# A nanobody against DNA-deoxyinosine glycosylase

The nanobody covered a patch of DNA-deoxyinosine glycosylase from Pseudomonadota where a short, nonpolar strand lay between a loop and an alanine-rich helix. Charged side chains bordered this surface.

Target sequence: MTRLHGLPPIENPEACALVLGSMPGGASLRAARYYAHPQNLFWTFMGDLVGASPVLPYDVRVQHLRDAGIALWDVIGACEREGSLDSAIRGAVANDFATFFATHTKLRAVLFNGATAETTFRRQLPDTIVPADVALVRLPSTSPANRSIPTETKRLAWRDALAAAGVRVRPLPPV

Starting nanobody sequence: DVQLQASGGGSVQAGGSLRLSCVASQNIDSFETMGWYRQVPGSQRERVALILKPFISYAGSVEGRFTISRDNAKNSIYLQMNNLKPEDSAVYYCRATNKGDYWGQGTQVTVSS

Predicted starting complex, target first:
């Protein structure tokens, strides 16, 4: 069992959307970069929706997220884990969301990247930690392990959620 | 000027149901958010259900028992409350936001054991 610490948030005080995973995967922790697995769709979707294309350097992608009003973090700030699976997590300690919400008052929505992120959040934190006017939205996971939902369906759900939160999203190409 | 009129509260025994209504003075499609909140004396108002179109979120304590819905033709939102518990007793408020932030009058819900 190894004690792991999550990544610092990508954030801008003016963010209108907060995207949460449960805990970074092994590739992401080793790289110190969000969604570093090459088959994760997160950066493909952020490229399509806000210009944070996976062909750009990571720092440039991060700046596109900030400029679009997207904050990025995980529910778990520290834990013990063997491997990269969320089911192997033990001794989880959630990140300090009370402070985060107090300093990001423009948030309209928390967007959970997959079911495990949402269930982990609700298990670890009281409902009252989320400001009363912030919606909680579960989105289909960008992980390559989830193949039950077509990629285009996932992309549209992410687009709709970001737009509803106030992010100016790019037009998607016609299907 | 936006007005919201909440109604439908009352007294019911545990396990019972109530349906709250909130009528807006304007087309509800003009709002970015719509929702139901509740307050017990001495506490802050807490979110019960929130629409951020097309998404709906619920407080964990009511999920599976309460359903928020809309009727655009009647400029109304509703809260169907099933399997009520004494801890659901509160004053319930509807709320809507766009550039402004608007609250309805409260309607009392009392659930006896």
């Amino acid at each position: 069992m190894t004690r792991l610490h999550g990544l610092p948030p990508i954030e801008n005080p003016e963010a209108c959307a907060l995207v949460l995973g449960s805990m970074p995967g092994g590739a992401s922790l080793r790289a110190a970069r969000y969604y570093a697995h090459p088959q994760n769709l997160f950066w493909t979707f952020m490229g399509d929706l806000v210009g944070a294309s996976p062909v750009l350097p990571y720092d440039v992608r991060v700046q596109h997220l900030r400029d679009a009003g997207i904050a990025l973090w995980d529910v778990i700030g520290a834990c013990e884990r063997e491997g990269s699976l969320d089911s192997a997590i033990r001794g989880a300690v959630a990140n300090d969301f009370a402070t985060f919400f107090a300093t990001h008052t423009k948030l309209r929505a928390v967007l959970f990247n997959g079911a495990t992120a949402e269930t982990t959040f609700r298990r670890q934190l009281p409902d009252t930690i989320v400001p009363a006017d912030v919606a909680l939205v579960r989105l289909p996971s960008t992980s390559p392990a989830n193949r039950s939902i077509p990629t285009e369906t996932k992309r549209l759900a992410w687009r709709d959620a970001l737009a509803a939160a106030g992010v100016r999203v790019r037009p998607l190409p016609p299907v | 000027d936006v007005q919201l009129q909440a109604s439908g509260g009352g007294s019911v025994q545990a396990g019972g149901s109530l349906r709250l209504s909130c009528v807006a003075s304007q087309n509800i499609d003009s709002f970015e958010t719509m929702g139901w909140y509740r307050q017990v004396p001495g506490s802050q108002r807490e979110r019960v259900a929130l629409i951020l179109k097309p998404f709906i979120s619920y407080a964990g304590s009511v999920e599976g028992r309460f359903t928020i819905s809309r009727d655009n033709a009647k400029n109304s939102i509703y809260l169907q409350m099933n399997n009520l518990k004494p801890e659901d007793s509160a004053v319930y408020y509807c709320r809507a936001t766009n550039k402004g932030d608007y609250w309805g009058q409260g309607t009392q819900v009392t659930v006896s054991s």

Numbering ran sequentially along each chain, without following an antibody scheme. On the target, the loop included Ala132, Asp133 and Val134, the strand carried Ala135, Leu136 and Val137, and the helix presented Asp160, Ala161 and Ala164. Each mutant carried swaps in the binder, made on the best design so far. Every structure, and every gain, loss or tie, was a computational estimate rather than a measurement.

## The target's strand, helix and Arg108

The first mutant was Glu32→Val/Phe55→Tyr. In the binder's CDR1, Glu32 had formed a salt bridge with target Arg108, while Phe55 in CDR2 had rested on target Val137, Asp160, Ala161 and Ala164. With these swaps, the binder was predicted to bind less strongly. No reliable pose emerged, but tyrosine's added hydroxyl may have been awkward to bury on a mostly nonpolar patch.

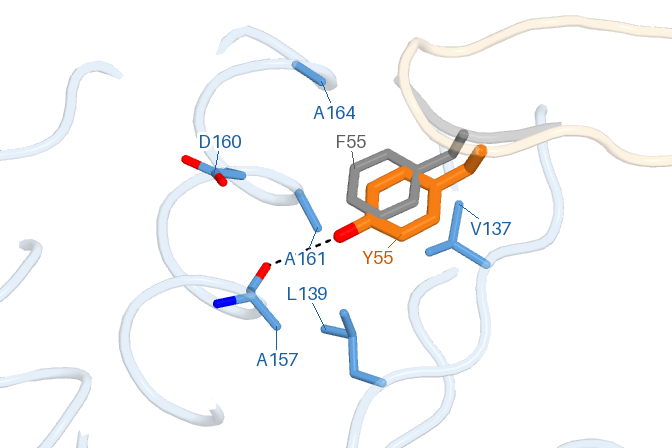
Phe55→Tyr is shown with the old side chain in gray, the new one in orange, and target residues including Val137, Asp160, Ala161 and Ala164 in blue. Throughout, dashed lines are the polar contacts of just the one model drawn; the description keeps to bonds found in a majority of the models.

Lys53→Gly/Ser57→Ile changed CDR2. Lys53 had grazed target Ala164, and Ser57 had lain against target Leu136, hydrogen-bonding to its backbone. Computed against the starting design, the outcome was strongly negative for binding. The mutant could not be placed with confidence. Isoleucine lacks serine's hydroxyl and glycine loosens a loop, so either swap could have contributed.

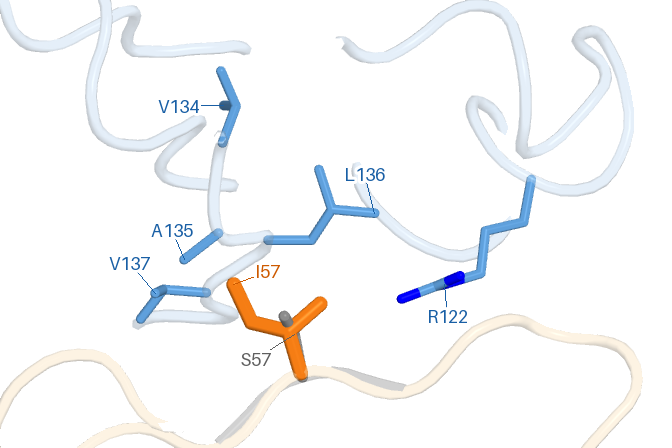
Ser57→Ile is laid onto the earlier pose beside target Ala135, Leu136 and Val137.

Leu50→Trp/Leu52→Ile altered the CDR2 leucines. Leu50 had covered target Asp133, Val134 and Ala135, and Leu52 had bridged target Ala135 and Ala164. Against the starting design, this mutant lost on predicted affinity. Its contacts were uncertain, but both replacements were hydrophobic, which suggested that shape mattered as well as greasiness.

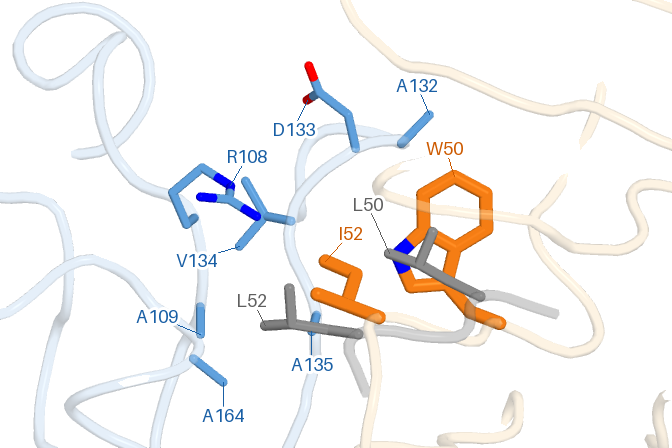
Leu50→Trp/Leu52→Ile appears with target Asp133, Val134, Ala135 and Ala164.

Glu32→Gln/Leu52→Trp neutralized the partner of target Arg108 and enlarged the residue lying on target Ala135 and Ala164. The prediction: a much worse binder. There was no dependable structure to inspect, although a tryptophan ring may have been too bulky for the place leucine had occupied.

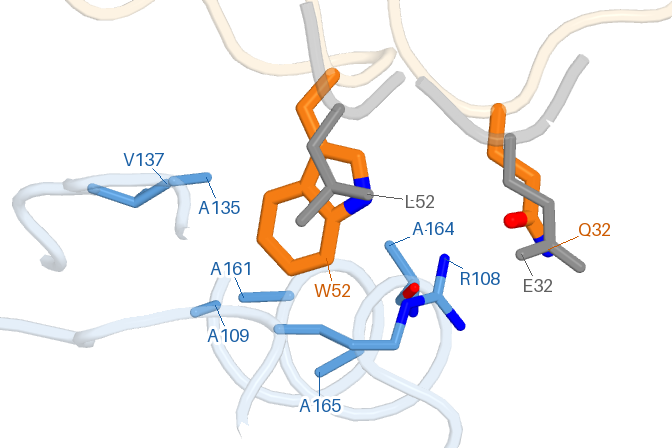
Glu32→Gln/Leu52→Trp is shown near target Arg108, Ala135 and Ala164.

Phe55→Val/Ser57→Phe removed the ring lying on target Val137 and the helix, and put a ring in place of the serine bonded to target Leu136. So changed, the binder was expected to bind far less strongly. Its pose was unresolved. Valine would probably cover less of the helix, and phenylalanine's side chain could not supply serine's hydrogen bond.

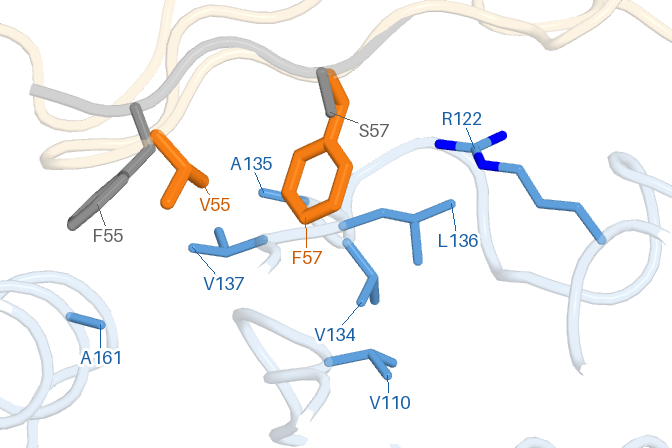
Phe55→Val/Ser57→Phe is overlaid on the earlier pose with target Leu136, Val137 and Ala161.

## Along the strand to Asp133 and Arg122

Ile56→Tyr/Arg95→His involved lighter contacts. Ile56 in CDR2 had only brushed target Leu136, as Arg95 in CDR3 had brushed target Asp133. The computed comparison with the starting design came out negative for binding. No trustworthy pose showed why, though histidine, shorter than arginine and usually uncharged, may have offered less attraction to the aspartate.

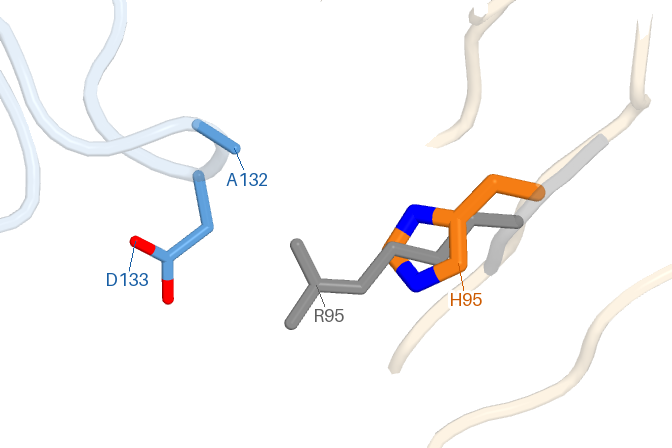
Arg95→His is shown beside target Ala132 and Asp133.

Phe55→Val/Ile56→Gly shrank both the ring spanning the target's strand and helix and its neighbor at the edge of target Leu136. Against the starting design, the mutant lost heavily on predicted affinity. Its placement was uncertain, leaving reduced nonpolar coverage and a floppier CDR2 as plausible causes.

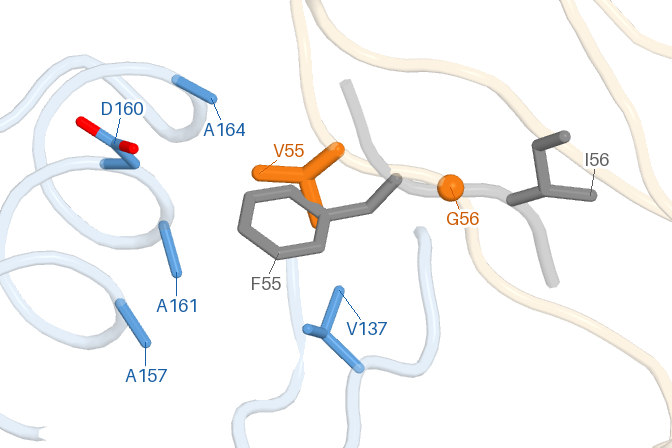
Phe55→Val/Ile56→Gly appears with target Val137, Asp160, Ala161 and Ala164.

Phe55→Ile/Ser57→Gln again changed the residues that had met the target's helix and the backbone of its Leu136. The modelled result: a far worse binder. No new contacts could be assigned reliably. The swaps kept one position nonpolar and the other polar, so the flat ring, serine's short reach, or both seemed to matter.

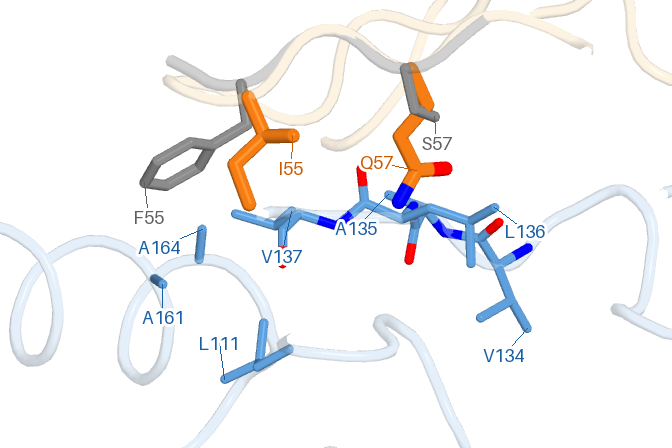
Phe55→Ile/Ser57→Gln is laid onto the earlier pose near target Leu136, Val137, Ala161 and Ala164.

Ser57→Asp/Tyr58→Glu introduced adjacent acids into CDR2. Ser57 had bonded to target Leu136, and Tyr58 had used its own backbone to hydrogen-bond with target Arg122. With this pair, the binder was predicted to bind much less strongly. No convincing pose was found. A charged aspartate cannot donate a hydrogen bond as serine can, and burying it against the strand would probably be costly.

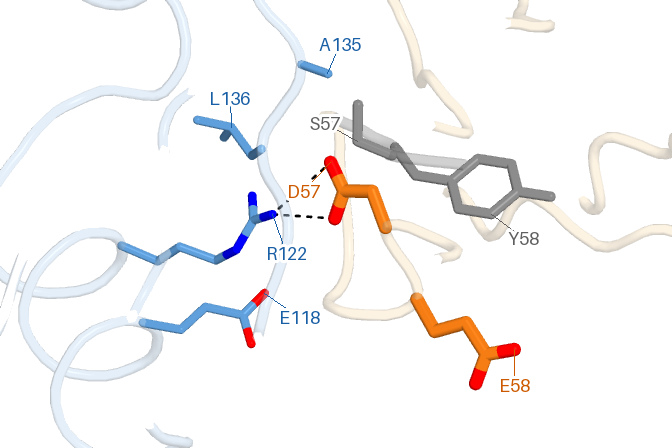
Ser57→Asp/Tyr58→Glu is shown with target Glu118, Arg122, Ala135 and Leu136.

In Ala59→Asn/Arg95→Met, the CDR2 alanine had just reached target Arg122 and Asp127, and the arginine had lightly touched target Asp133. Computed against the starting design, the effect on binding was strongly negative. The geometry remained in doubt. Crowding at binder position 59 or the loss of positive charge near target Asp133 could have been responsible.

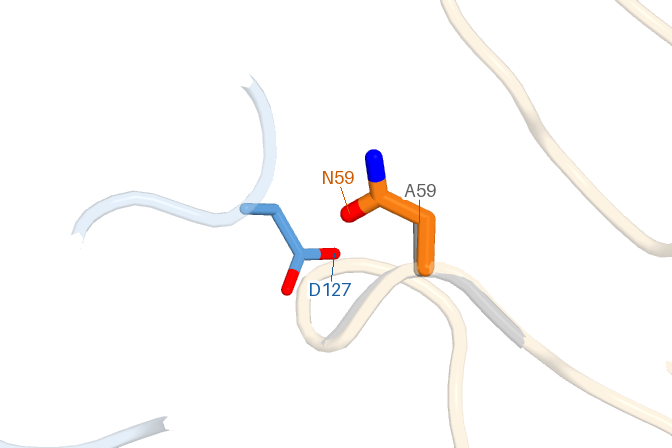
Ala59→Asn is overlaid on the earlier pose beside target Asp127.

## The rim of the interface

Pro54→Gln/Ile56→Thr changed the residues flanking binder Phe55. Pro54 had made no lasting contact, and Ile56 had skimmed target Leu136. Against the starting design, this mutant won on predicted affinity by a wide margin and became the best design so far. Gln54 lightly touched target Asp160 and Ala164, Thr56 still skimmed target Leu136, and binder Lys53 now settled against target Ala164. Such modest contacts hardly explained so large a gain. Removing proline may have let CDR2 sit better, or threonine may have suited a partly exposed site while keeping isoleucine's branching, but neither swap was tested alone.

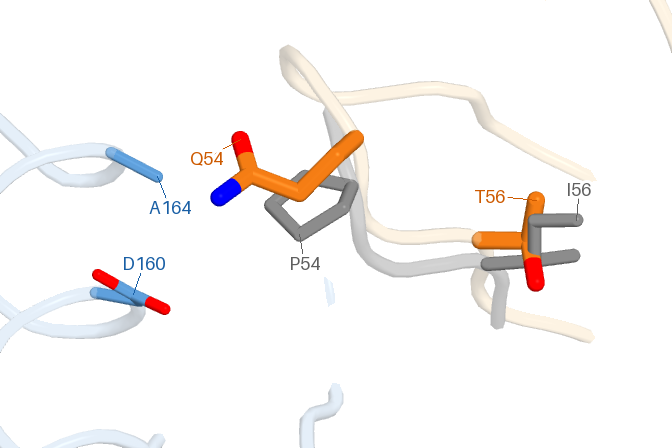
Pro54→Gln/Ile56→Thr appears with target Asp160 and Ala164.

Asp29→Asn/Asp101→Gly removed acids from CDR1 and CDR3, neither of which had been in steady contact with the target. The prediction: a better binder, so both swaps were carried forward. The new residues also lacked steady contacts, but binder Tyr37 gained a hydrogen bond to target Asp133, and binder Arg95 formed a salt bridge with that same aspartate. The effect was presumably indirect, with less negative charge on the binder perhaps freeing Arg95 to engage the target.

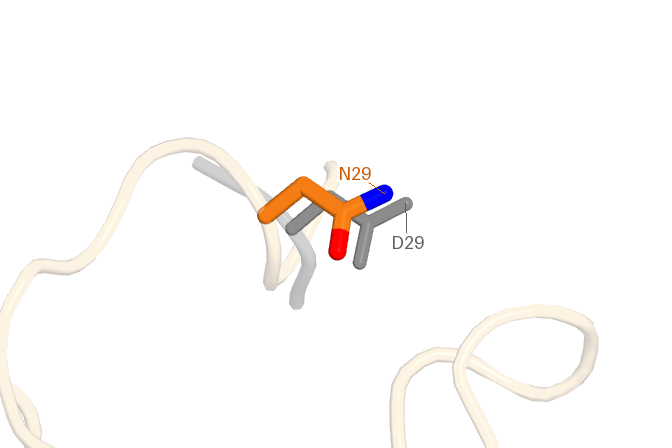
Asp29→Asn is shown with no target residue close enough to draw.

Lys53→Ala/Lys99→Ser replaced the lysine resting on target Ala164 and a CDR3 lysine with no persistent contact. With these swaps, the binder was expected to bind about as strongly as the best design so far, and the pair was not kept. Ala53 still lay against target Ala164, suggesting that this contact needed neither lysine's length nor its charge.

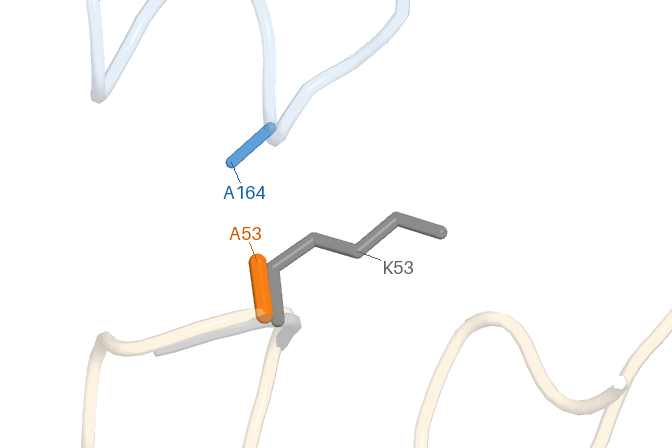
Lys53→Ala is shown next to target Ala164.

## Around target Ala135, Ala164 and Arg108

Leu52→Ile/Tyr58→Phe reshaped the side chain on target Ala135 and Ala164 and removed a hydroxyl from the residue whose backbone bonded to target Arg122. Computed against the best design so far, the outcome was strongly negative for binding. Both positions kept their contacts, which therefore did not explain the loss. Isoleucine's branching close to the backbone may have disturbed CDR2, or the tyrosine hydroxyl may have supported the binder's own structure.

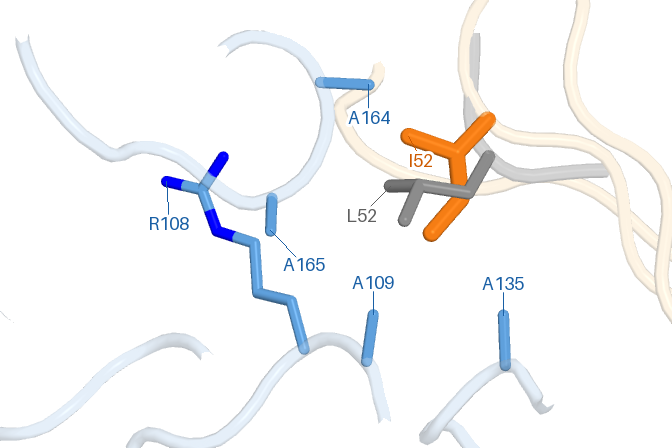
Leu52→Ile appears among target Ala109, Ala135, Ala164 and Ala165.

Leu50→Arg/Leu52→Ile replaced the leucines that had together covered target Asp133 through Ala135, along with target Ala164. Against the best design so far, the mutant lost badly on predicted affinity. It had no well-defined pose. Despite the nearby aspartate, arginine may have fitted poorly where leucine had packed closely, though the accompanying isoleucine could also have accounted for the loss.

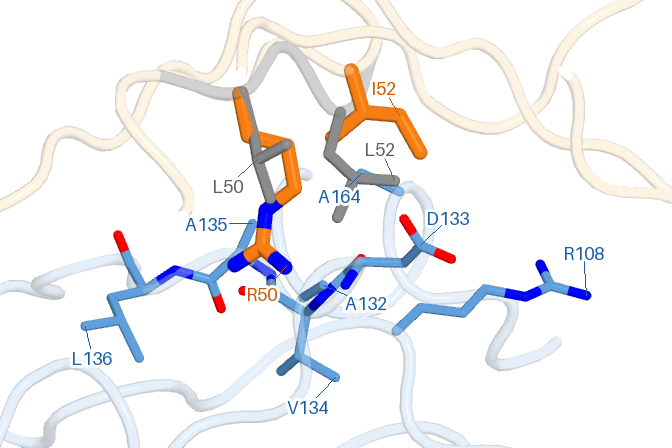
Leu50→Arg/Leu52→Ile is laid onto the earlier pose with target Asp133, Val134, Ala135 and Ala164.

In Glu32→His/Lys53→Ala, the glutamate had both leaned on target Arg108 and formed a salt bridge with it, while the lysine had rested on target Ala164. The computed result: a better binder, and both swaps were kept. His32 lay against target Arg108 without a salt bridge, and Ala53 only grazed target Ala164. Histidine's ring may have provided a flat surface for the arginine, which valine and glutamine lacked. The earlier tie involving Lys53→Ala pointed toward histidine as the source of the gain, without isolating it.

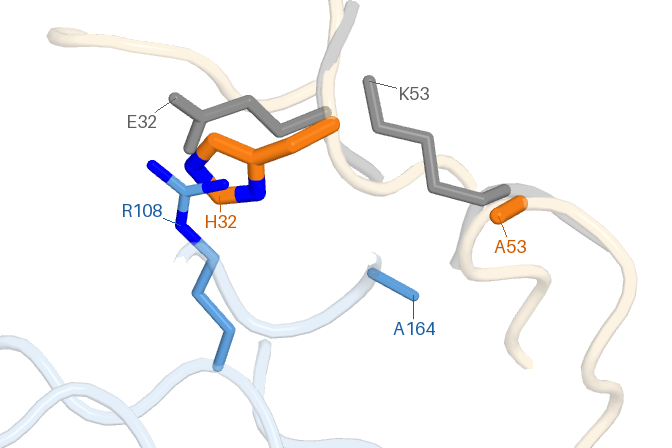
Glu32→His/Lys53→Ala is shown with target Arg108 and Ala164.

## The whole interface

That last mutant was the best design overall, with a confidently modelled interface and far better predicted binding than the start. It carried Asp29→Asn/Glu32→His/Lys53→Ala/Pro54→Gln/Ile56→Thr/Asp101→Gly.

Final nanobody sequence: DVQLQASGGGSVQAGGSLRLSCVASQNINSFHTMGWYRQVPGSQRERVALILAQFTSYAGSVEGRFTISRDNAKNSIYLQMNNLKPEDSAVYYCRATNKGGYWGQGTQVTVSS

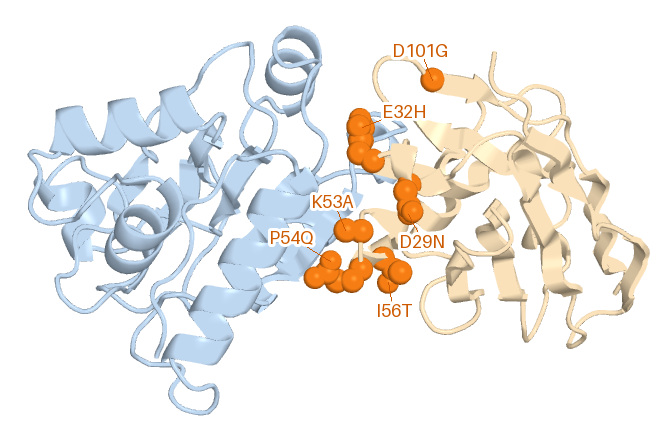
The whole final complex is shown with the target in pale blue, the binder in pale orange, and side chains that differ from the start as orange spheres.

The predictions favored keeping the core of CDR2: leucines at binder positions 50 and 52 over target Ala135, phenylalanine at 55 between the target's strand and helix, and a small hydrogen-bonding serine at 57 beside target Leu136. Around this core, binder framework residues Tyr37 and Arg47 bonded to the backbone of the target's loop, while the backbones of binder Tyr58 and Gly60 met target Arg122 and Asp127, respectively. Target Asp133 was served by polar partners, namely binder Tyr37, Thr97 and the positively charged Arg95.

At the binder's rim, the predictions favored glutamine at 54 with threonine at 56, histidine at 32 with alanine at 53, and neutral residues at 29 and 101. Because the swaps came in pairs, these preferences applied most securely to the combinations. With the same caution, the predictions argued against bulky or charged replacements at 50 and 57, isoleucine or tryptophan at 52, smaller or hydroxyl-bearing side chains at 55, glycine at 53 or 56, and giving up Tyr58 or Arg95.